Side-chain swaps in an antibody Fv modelled against a fungal helicase domain

The surface covered by this antibody Fv is a patchwork of helices, loops and a strand, with charged side chains beside hydrophobic ones. It belongs to a DEAD/DEAH box helicase domain-containing protein from Neolentinus lepideus HHB14362 ss-1. All structures and effects on binding described here come from a prediction model, not from experiments.

Target: MEYTVSETLQPEVGTREWYQHVVAPALKYPRLHDFQLELALAIQNGLDGAILASCGMGKSACFYVPVKAAILRHGEALMILVVPTKALSEDQAKSANARGLRAVAINRDTMQAALNETPPRKLLNEVETGLWDLAIMAPCDSMKECSP

Starting design: VH: EVQLQESGPSLVKPSQTLSLTCSVTGDSVNRFFRSWIRKFPGNKLEYMGYIGRSGSTKYHPSLKSRISITRDTSKNQYYLQLNSVTTEDTATYYCASRYRDVWGAGTTVTVSS VL: DIVLTQSPATLSVTPGDSVSLSCRASQSVSDYLHWYQQKSHESPRLLIKYASLRESGIPSRFSGSGSGTDFTLSINSVETEDFGMYFCQQSYGPLATFGGGTKLEIK

Modelled complex:
């Protein structure tokens, strides 16, 4: 009886190795850069503020990696990403979904389109009830058009 | 360590309401999503619904008119009510916690005259 | 609703055999596909989460693969303790759903 070759060592959860060999492939990234790993570890450890400046360099992995890691560690996640335009919110949701996340764009147009469905959908309620891992929000044209 | 335990009647008459309790230890009941799942004779599993952190609920469409999931944070419990039961509701009922990796032991409920 | 179709319904095998169980989704569930084992008179036990990640304490003879709509659970060298029901479950859609199960039984 030969021994199986299925003895696969998995990296310890929450380590740089785990991010590089489990999280990155799950999002179809071939390799994460050091700054992406440092940012993911900082978010994992509860650090704020500095993260936004790093992600201003246009690297979507900075948002998708922490979300995926939280899903794999805790079985659920919600990140709210605020972007300047409706078009960017829709582009980012499409990009995140292409990488296997459950992402929704929330802006005036998408909320109205959802309300026009049969049966009507309320996107903010869907976020509240855990249907999405990542909600990408664009500012409303007017403060009165958004929930306070 | 999170533990879940179902309690409630093992026999319910047709047309009555089935009421079950899930007692949660090792975690706060409102911290994560809490679910009810049932297994029919014949080994079919049905995800009945859940209650989320805010208290919002989501139910299986076929049960939507008859099901209610509620919770009591002071007792650290959550509940299933299934109205107007029939013999087709005979099943083993499980409560389950986040990650779907923590399940109660299950409680078998028979609906019979 | 996302329908999960498991095949075969029953696998009859001898301990030591290697087997593969199939789960097919009616639409893509990404990698949000999980495998459970349920032995008689026990609660379901999570084996594989997110298509390919073994849960802590699960023997290495269990492995999972696939993404999107086609998923496989493999058991290398079935042991006597492995007989029972196997279910797939998706957590991608608004409400989780289960496959119909595959019974692994001794030949």
């Amino acid at each position: 009886m030969e021994y199986t070759v299925s003895e696969t060592l998995q990296p310890e959860v929450g380590t740089r190795e785990w991010y590089q060999h489990v999280v990155a492939p799950a999002l179809k990234y071939p390799r994460l850069h050091d700054f992406q790993l440092e940012l993911a570890l900082a978010i994992q450890n509860g650090l704020d503020g500095a993260i936004l400046a790093s992600c201003g360099m246009g690297k979507s992995a900075c948002f998708y990696v922490p979300v995926k890691a939280a899903i794999l560690r805790h079985g659920e996640a919600l990140m709210i990403l605020v972007v300047p335009t409706k078009a960017l919110s829709e582009d980012q949701a499409k990009s995140a979904n292409a990488r296997g996340l459950r992402a929704v764009a929330i802006n005036r147009d998408t909320m109205q389109a959802a309300l026009n469905e049969t049966p009507p959908r309320k996107l903010l309620n869907e976020v509240e009830t855990g249907l999405w891992d990542l909600a990408i929000m664009a500012p409303c044209d007017s403060m009165k058009e958004c929930s306070p | 360590e999170v533990q879940l335990q179902e309690s409630g009647p093992s026999l319910v008459k047709p047309s009555q309401t089935l009421s079950l309790t899930c007692s949660v230890t090792g975690d706060s009941v409102n911290r994560f999503f809490r679910s009810w799942i049932r297994k029919f004779p014949g080994n079919k599993l049905e995800y009945m619904g859940y209650i989320g952190r805010s208290g919002s609920t989501k139910y299986h469409p076929s049960l939507k008119s008859r099901i209610s999931i509620t919770r009591d944070t002071s007792k650290n419990q959550y509940y299933l009510q299934l109205n107007s039961v029939t013999t087709e509701d005979t099943a083993t009922y499980y409560c389950a916690s986040r990650y779907r990796d923590v399940w109660g032991a299950g409680t078998t409920v028979t609906v019979s005259s | 609703d996302i329908v999960l179709t498991q095949s075969p319904a029953t696998l009859s095998v001898t301990p030591g055999d290697s087997v593969s169980l199939s789960c097919r989704a009616s639409q893509s569930v990404s990698d949000y596909l999980h495998w459970y084992q349920q032995k008689s008179h026990e609660s379901p036990r999570l084996l594989i989460k997110y298509a390919s990640l073994r849960e802590s304490g699960i023997p290495s003879r269990f492995s999972g693969s696939g993404s999107g709509t086609d998923f496989t659970l493999s058991i290398n060298s079935v042991e006597t303790e492995d007989f029972g029901m196997y279910f797939c479950q998706q957590s991608y859609g608004p409400l989780a759903t289960f496959g119909g199960g595959t019974k692994l039984e001794i030949k």

Numbering is sequential along each chain. Binder residues are marked VH or VL, and all others are the target's. Each trial is compared with the working design, the best so far.

Trial 1 pairs VH S56E with VL S30N, and the modelled interaction gets weaker. VH Glu56 packs on Thr129 but brings its negative charge near Glu128, probably unfavorably. VL Asn30 loses the serine's hydrogen bond to the Gly100 backbone, and the pose shifts.

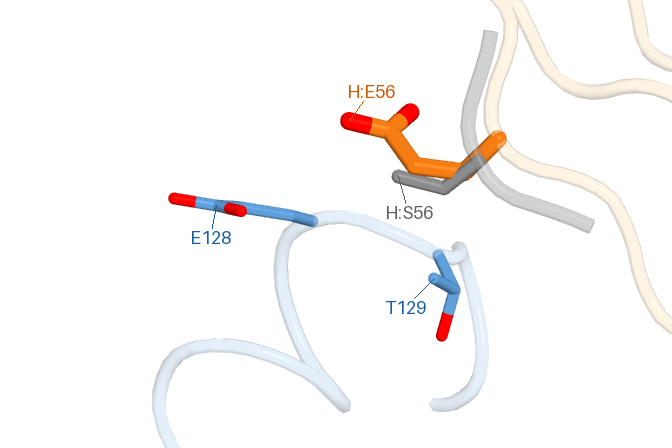
VH S56E beside Glu128 and Thr129, with the old side chain gray, the new one orange and target residues blue. Only one of the repeated predictions is pictured each time, with dashes for its possible hydrogen bonds; the text goes by what most predictions agree on, which may be fewer bonds.

With VH Y99G and VL Y92F, trial 2 ranks better. VH Gly99 gives up most of the tyrosine's packing on His74 and Gly75, while VL Phe92 still lies against Arg102. Hydrogen bonds appear from VH Arg98 to the Gly130 backbone, VL Lys49 to the Leu72 backbone and VL Arg54 to Gln10. Removing bulk may let neighboring loops settle closer, though neither swap is isolated. Both enter the working design.

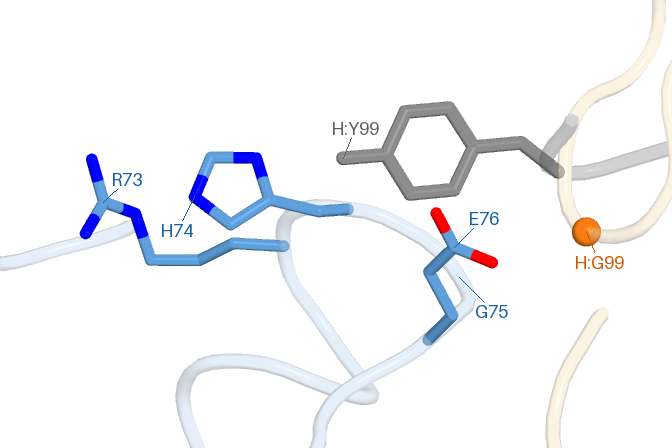
VH Y99G near His74 and Gly75.

Trial 3, VH F33V with VL S30Q, ranks far worse. The phenylalanine covers Thr129 and Gly130, whereas the smaller valine meets Glu76 in a shifted pose. VL Gln30, like asparagine, loses the Gly100 hydrogen bond, suggesting that this spot suits a short hydroxyl side chain.

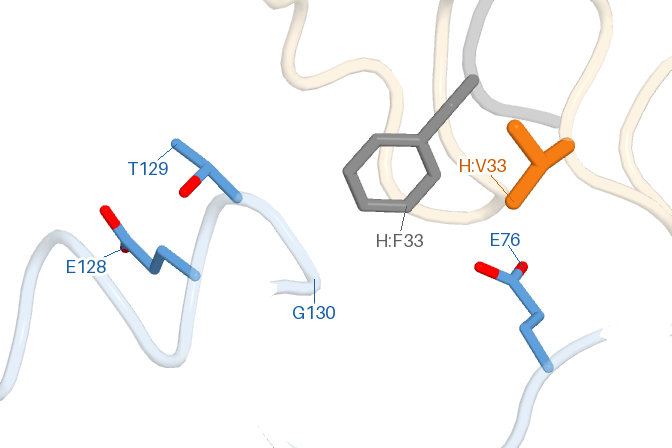
VH F33V with Glu76, Thr129 and Gly130.

VL Y32R and VL R54Q leave the ranking about level in trial 4, and neither is kept. VL Arg32 replaces the tyrosine's hydrogen bond to Asp133 with a salt bridge and packs on Ile71 and Arg102, but sits near the latter's like charge. VL Gln54 reaches Gln10 through its own backbone. Hydrogen bonds gained by VH elsewhere may offset others lost by VL.

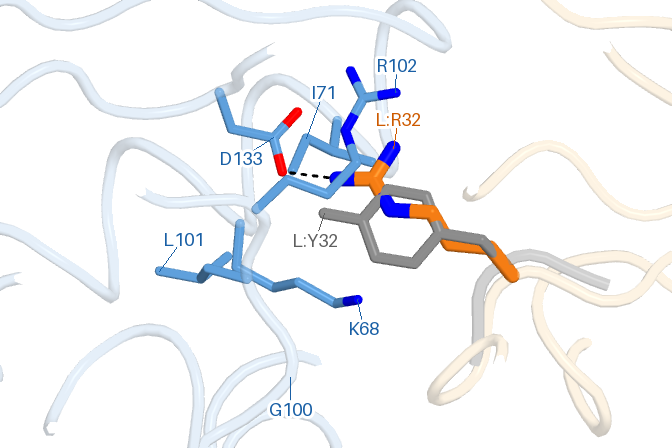
VL Y32R with Ile71, Arg102 and Asp133.

In trial 5, VL S52R plus VL F92L is far inferior by the score. VL position 52 only grazes the target with either side chain. VL Leu92 still touches Arg102, but the VL Ser91 backbone loses its hydrogen bond there, and VL Arg54 its bond to Gln10. A flat ring may support the target arginine better than leucine does.

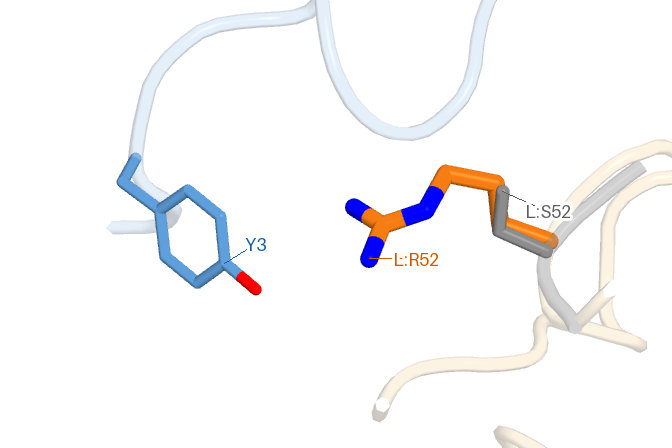
VL S52R with Tyr3.

Trial 6 combines VH R98Q and VL Y32W and ranks much worse, with no reliable pose. Glutamine replaces the arginine that bonds to the Gly130 backbone, and tryptophan lacks the hydroxyl that bonds to Asp133. Either change could be responsible.

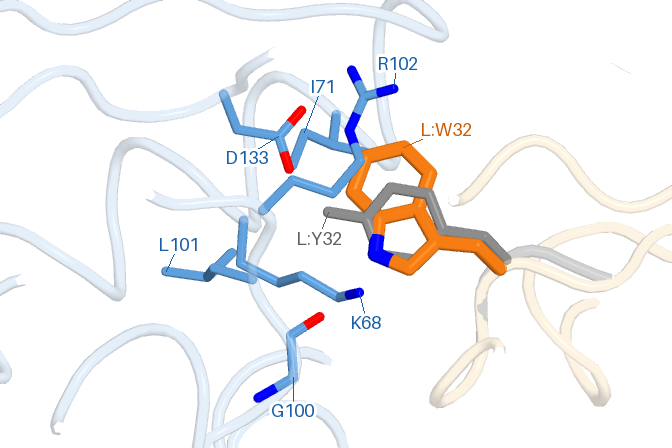
VL Y32W laid onto the earlier pose, near Arg102 and Asp133.

VL Y32D and VL Y50H, in trial 7, make the modelled interaction far weaker. The placement is uncertain, so only the old contacts offer clues. Aspartate would put a negative charge near Asp133, and histidine offers Ile71 and Leu72 a smaller, more polar ring.

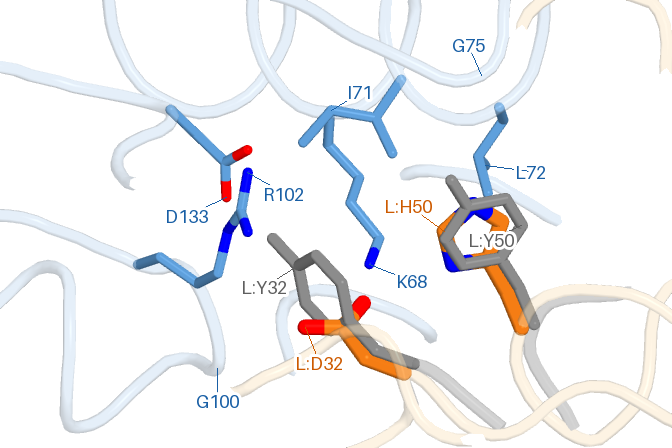
VL Y32D and VL Y50H laid onto the earlier pose, with Ile71, Leu72 and Asp133.

Trial 8 brings VH R53L together with VL F92L, and the ranking falls steeply. The model settles on no clear arrangement. Leucine can reproduce neither the salt bridge from VH Arg53 to Glu76 nor the aromatic face that VL Phe92 presents to Arg102.

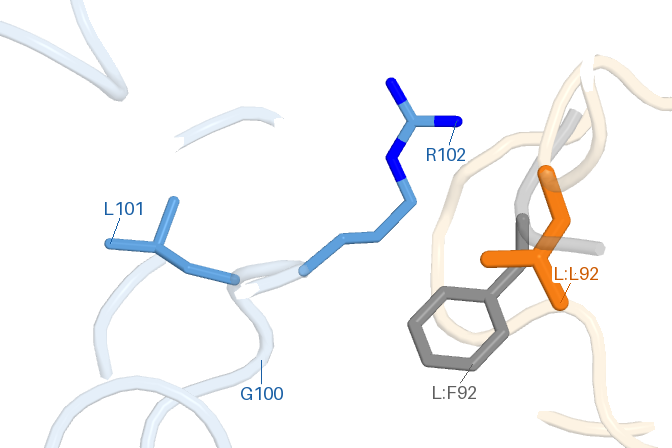
VL F92L beside Arg102.

Carrying VL Y32N and VL P94M, trial 9 is greatly inferior by the score and cannot be placed confidently. Asparagine may be too short to reach Asp133 while covering Arg102. Methionine replaces a rigid proline that rests on Leu131, possibly loosening that loop.

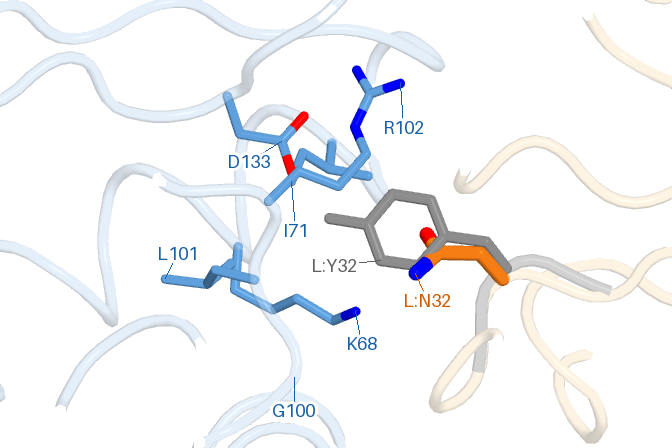
VL Y32N laid onto the earlier pose, with Arg102 and Asp133.

For VH F33L with VH G99I, trial 10, the modelled interaction weakens. VH Leu33 retains Thr129 but not Gly130, and VH Ile99 finds no lasting contact. The pose moves, breaking the hydrogen bonds from VH Tyr50 and VH Arg98 to the backbone of Thr129 and Gly130. Losing the ring, adding bulk or both may displace the binder.

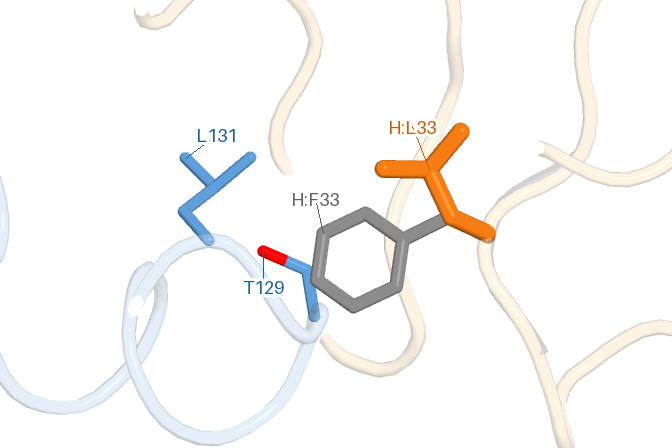
VH F33L with Thr129 and Leu131, the old binder laid onto the new pose.

Trial 11 tests VL Y32F and VL Y50D, which rank far worse and yield no trustworthy complex. Phenylalanine keeps the ring but cannot hydrogen-bond to Asp133, while aspartate is a poor chemical match for hydrophobic Ile71 and Leu72.

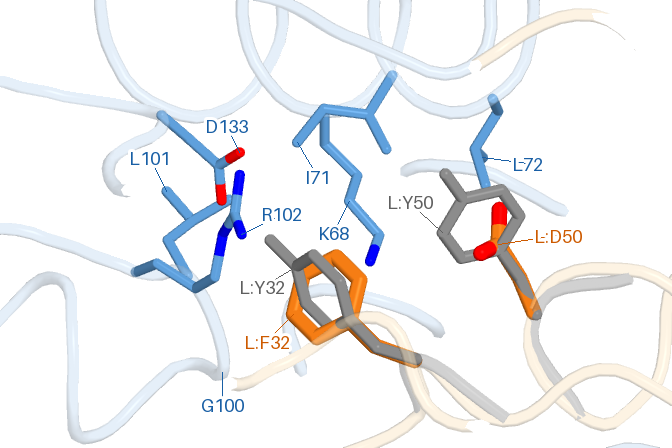
VL Y32F and VL Y50D laid onto the earlier pose, near Ile71, Leu72 and Asp133.

VH G99E accompanies VL Y32W in trial 12, and the predicted interaction is much weaker. The pose is again unresolved. Glutamate adds bulk and charge near His74 and Gly75, and tryptophan may fit poorly where tyrosine meets Arg102 and Asp133.

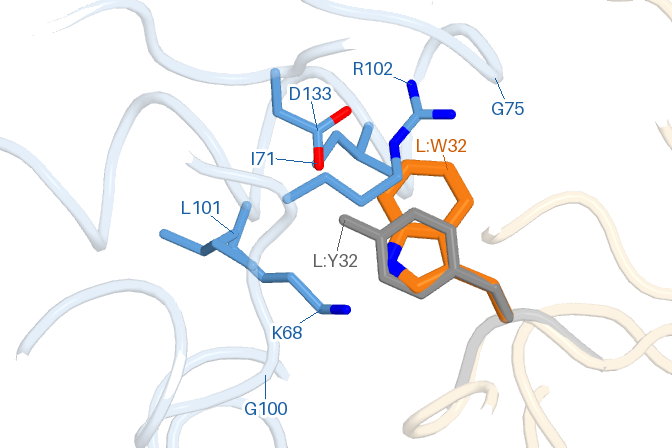
VL Y32W laid onto the earlier pose, with Gly75, Arg102 and Asp133.

Trial 13, VH F32E with VL Y32R, is superior by the score. VL Arg32 again forms a salt bridge with Asp133 and packs on Arg102 despite their like charges. VH Phe32 only brushes Glu76, and its replacement has no stable contact. VH Arg98 gains a salt bridge with Glu76, and VH Ser56 and VL Tyr50 gain hydrogen bonds to Thr129 and the Ile71 backbone, while some other VL bonds lapse. Since VL Y32R with another partner gives no gain in trial 4, it cannot take sole credit. Both swaps join the working design.

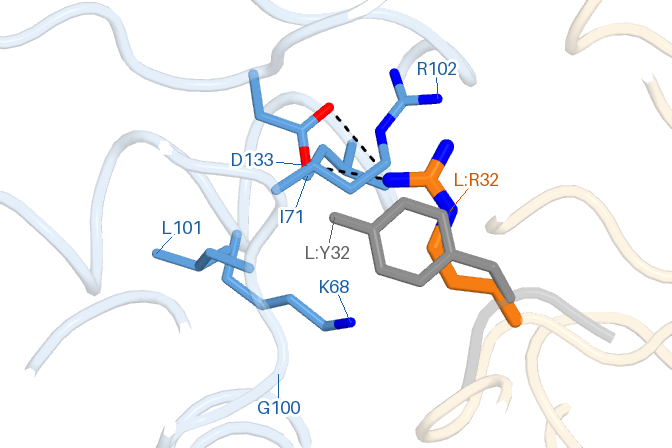
VL Y32R beside Arg102 and Asp133.

In trial 14, VH S56R and VL P94R rank far worse. VH Arg56 trades the serine's hydrogen bond to Thr129 for a salt bridge with Glu128, and VL Arg94 still contacts Leu131. VH Tyr50 loses its packing on Thr129 and VH Arg98 its bond to Gly130, so the long side chains may crowd this region.

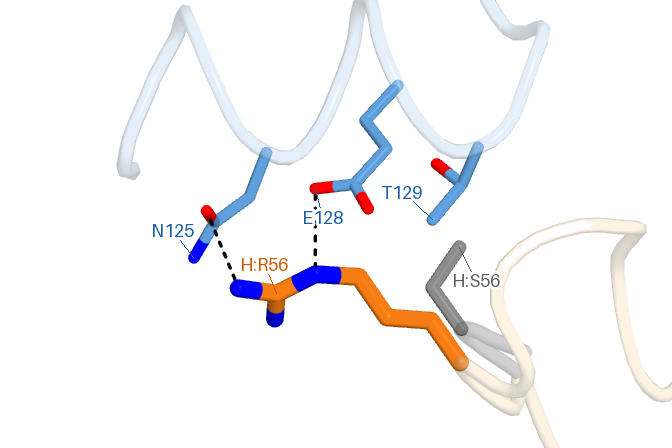
VH S56R with Asn125, Glu128 and Thr129.

Trial 15 couples VH S56R to VL S52N, and the modelled interaction gets weaker. VH Arg56 bridges to Glu128 and hydrogen-bonds to Asn125, but again gives up the Thr129 bond. VL position 52 goes from slight contact with Gln10 to nothing steady. These contacts do not clearly explain the decline.

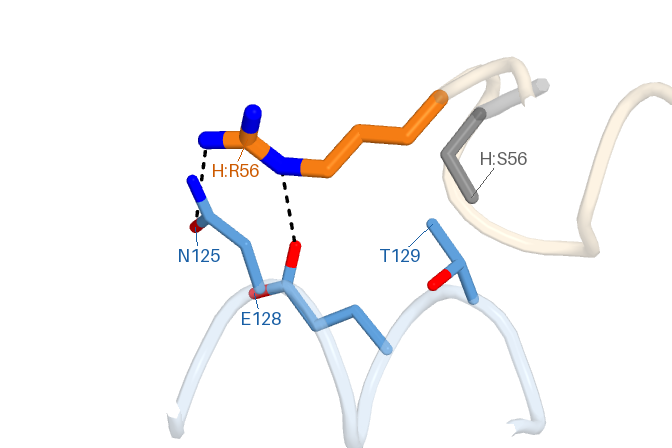
VH S56R shown against Asn125, Glu128 and Thr129.

The best design overall is that of trial 13, carrying VH F32E, VH Y99G, VL Y32R and VL Y92F. It ranks better than the start, with a moderately confident predicted interface.

Final design: VH: EVQLQESGPSLVKPSQTLSLTCSVTGDSVNREFRSWIRKFPGNKLEYMGYIGRSGSTKYHPSLKSRISITRDTSKNQYYLQLNSVTTEDTATYYCASRGRDVWGAGTTVTVSS VL: DIVLTQSPATLSVTPGDSVSLSCRASQSVSDRLHWYQQKSHESPRLLIKYASLRESGIPSRFSGSGSGTDFTLSINSVETEDFGMYFCQQSFGPLATFGGGTKLEIK

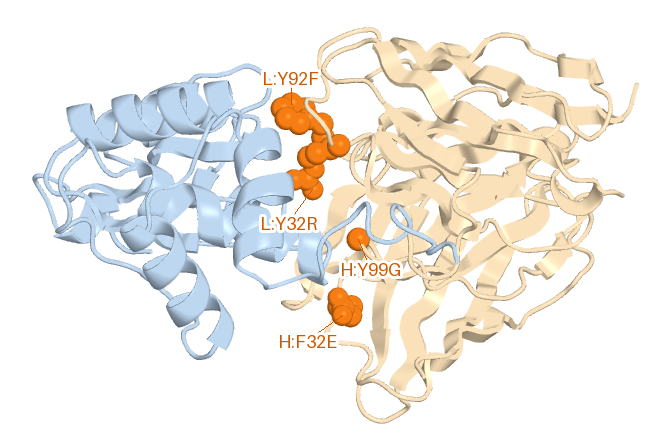
The final complex, target pale blue and binder pale orange, with side chains that differ from the start as orange spheres.

Because swaps come in pairs, preferences at single positions remain inferences. The predictions favor aromatic rings at VH 33 over Thr129 and Gly130, VL 50 over Ile71 and Leu72, and VL 92 against Arg102. At VL 32 they favor arginine or tyrosine, long side chains that bond to Asp133. VH Arg98 serves Glu76 and Gly130, VL Pro94 rests on Leu131, and serines at VH 56 and VL 30 supply hydrogen bonds to Thr129 and Gly100. VL Asp31 pairs with Lys68 and VL Leu53 covers Val22 and Leu72, though neither is varied. The predictions argue against replacing those rings with smaller side chains, removing VH Arg53, enlarging VH Gly99, or lengthening the two serines, even to gain a salt bridge.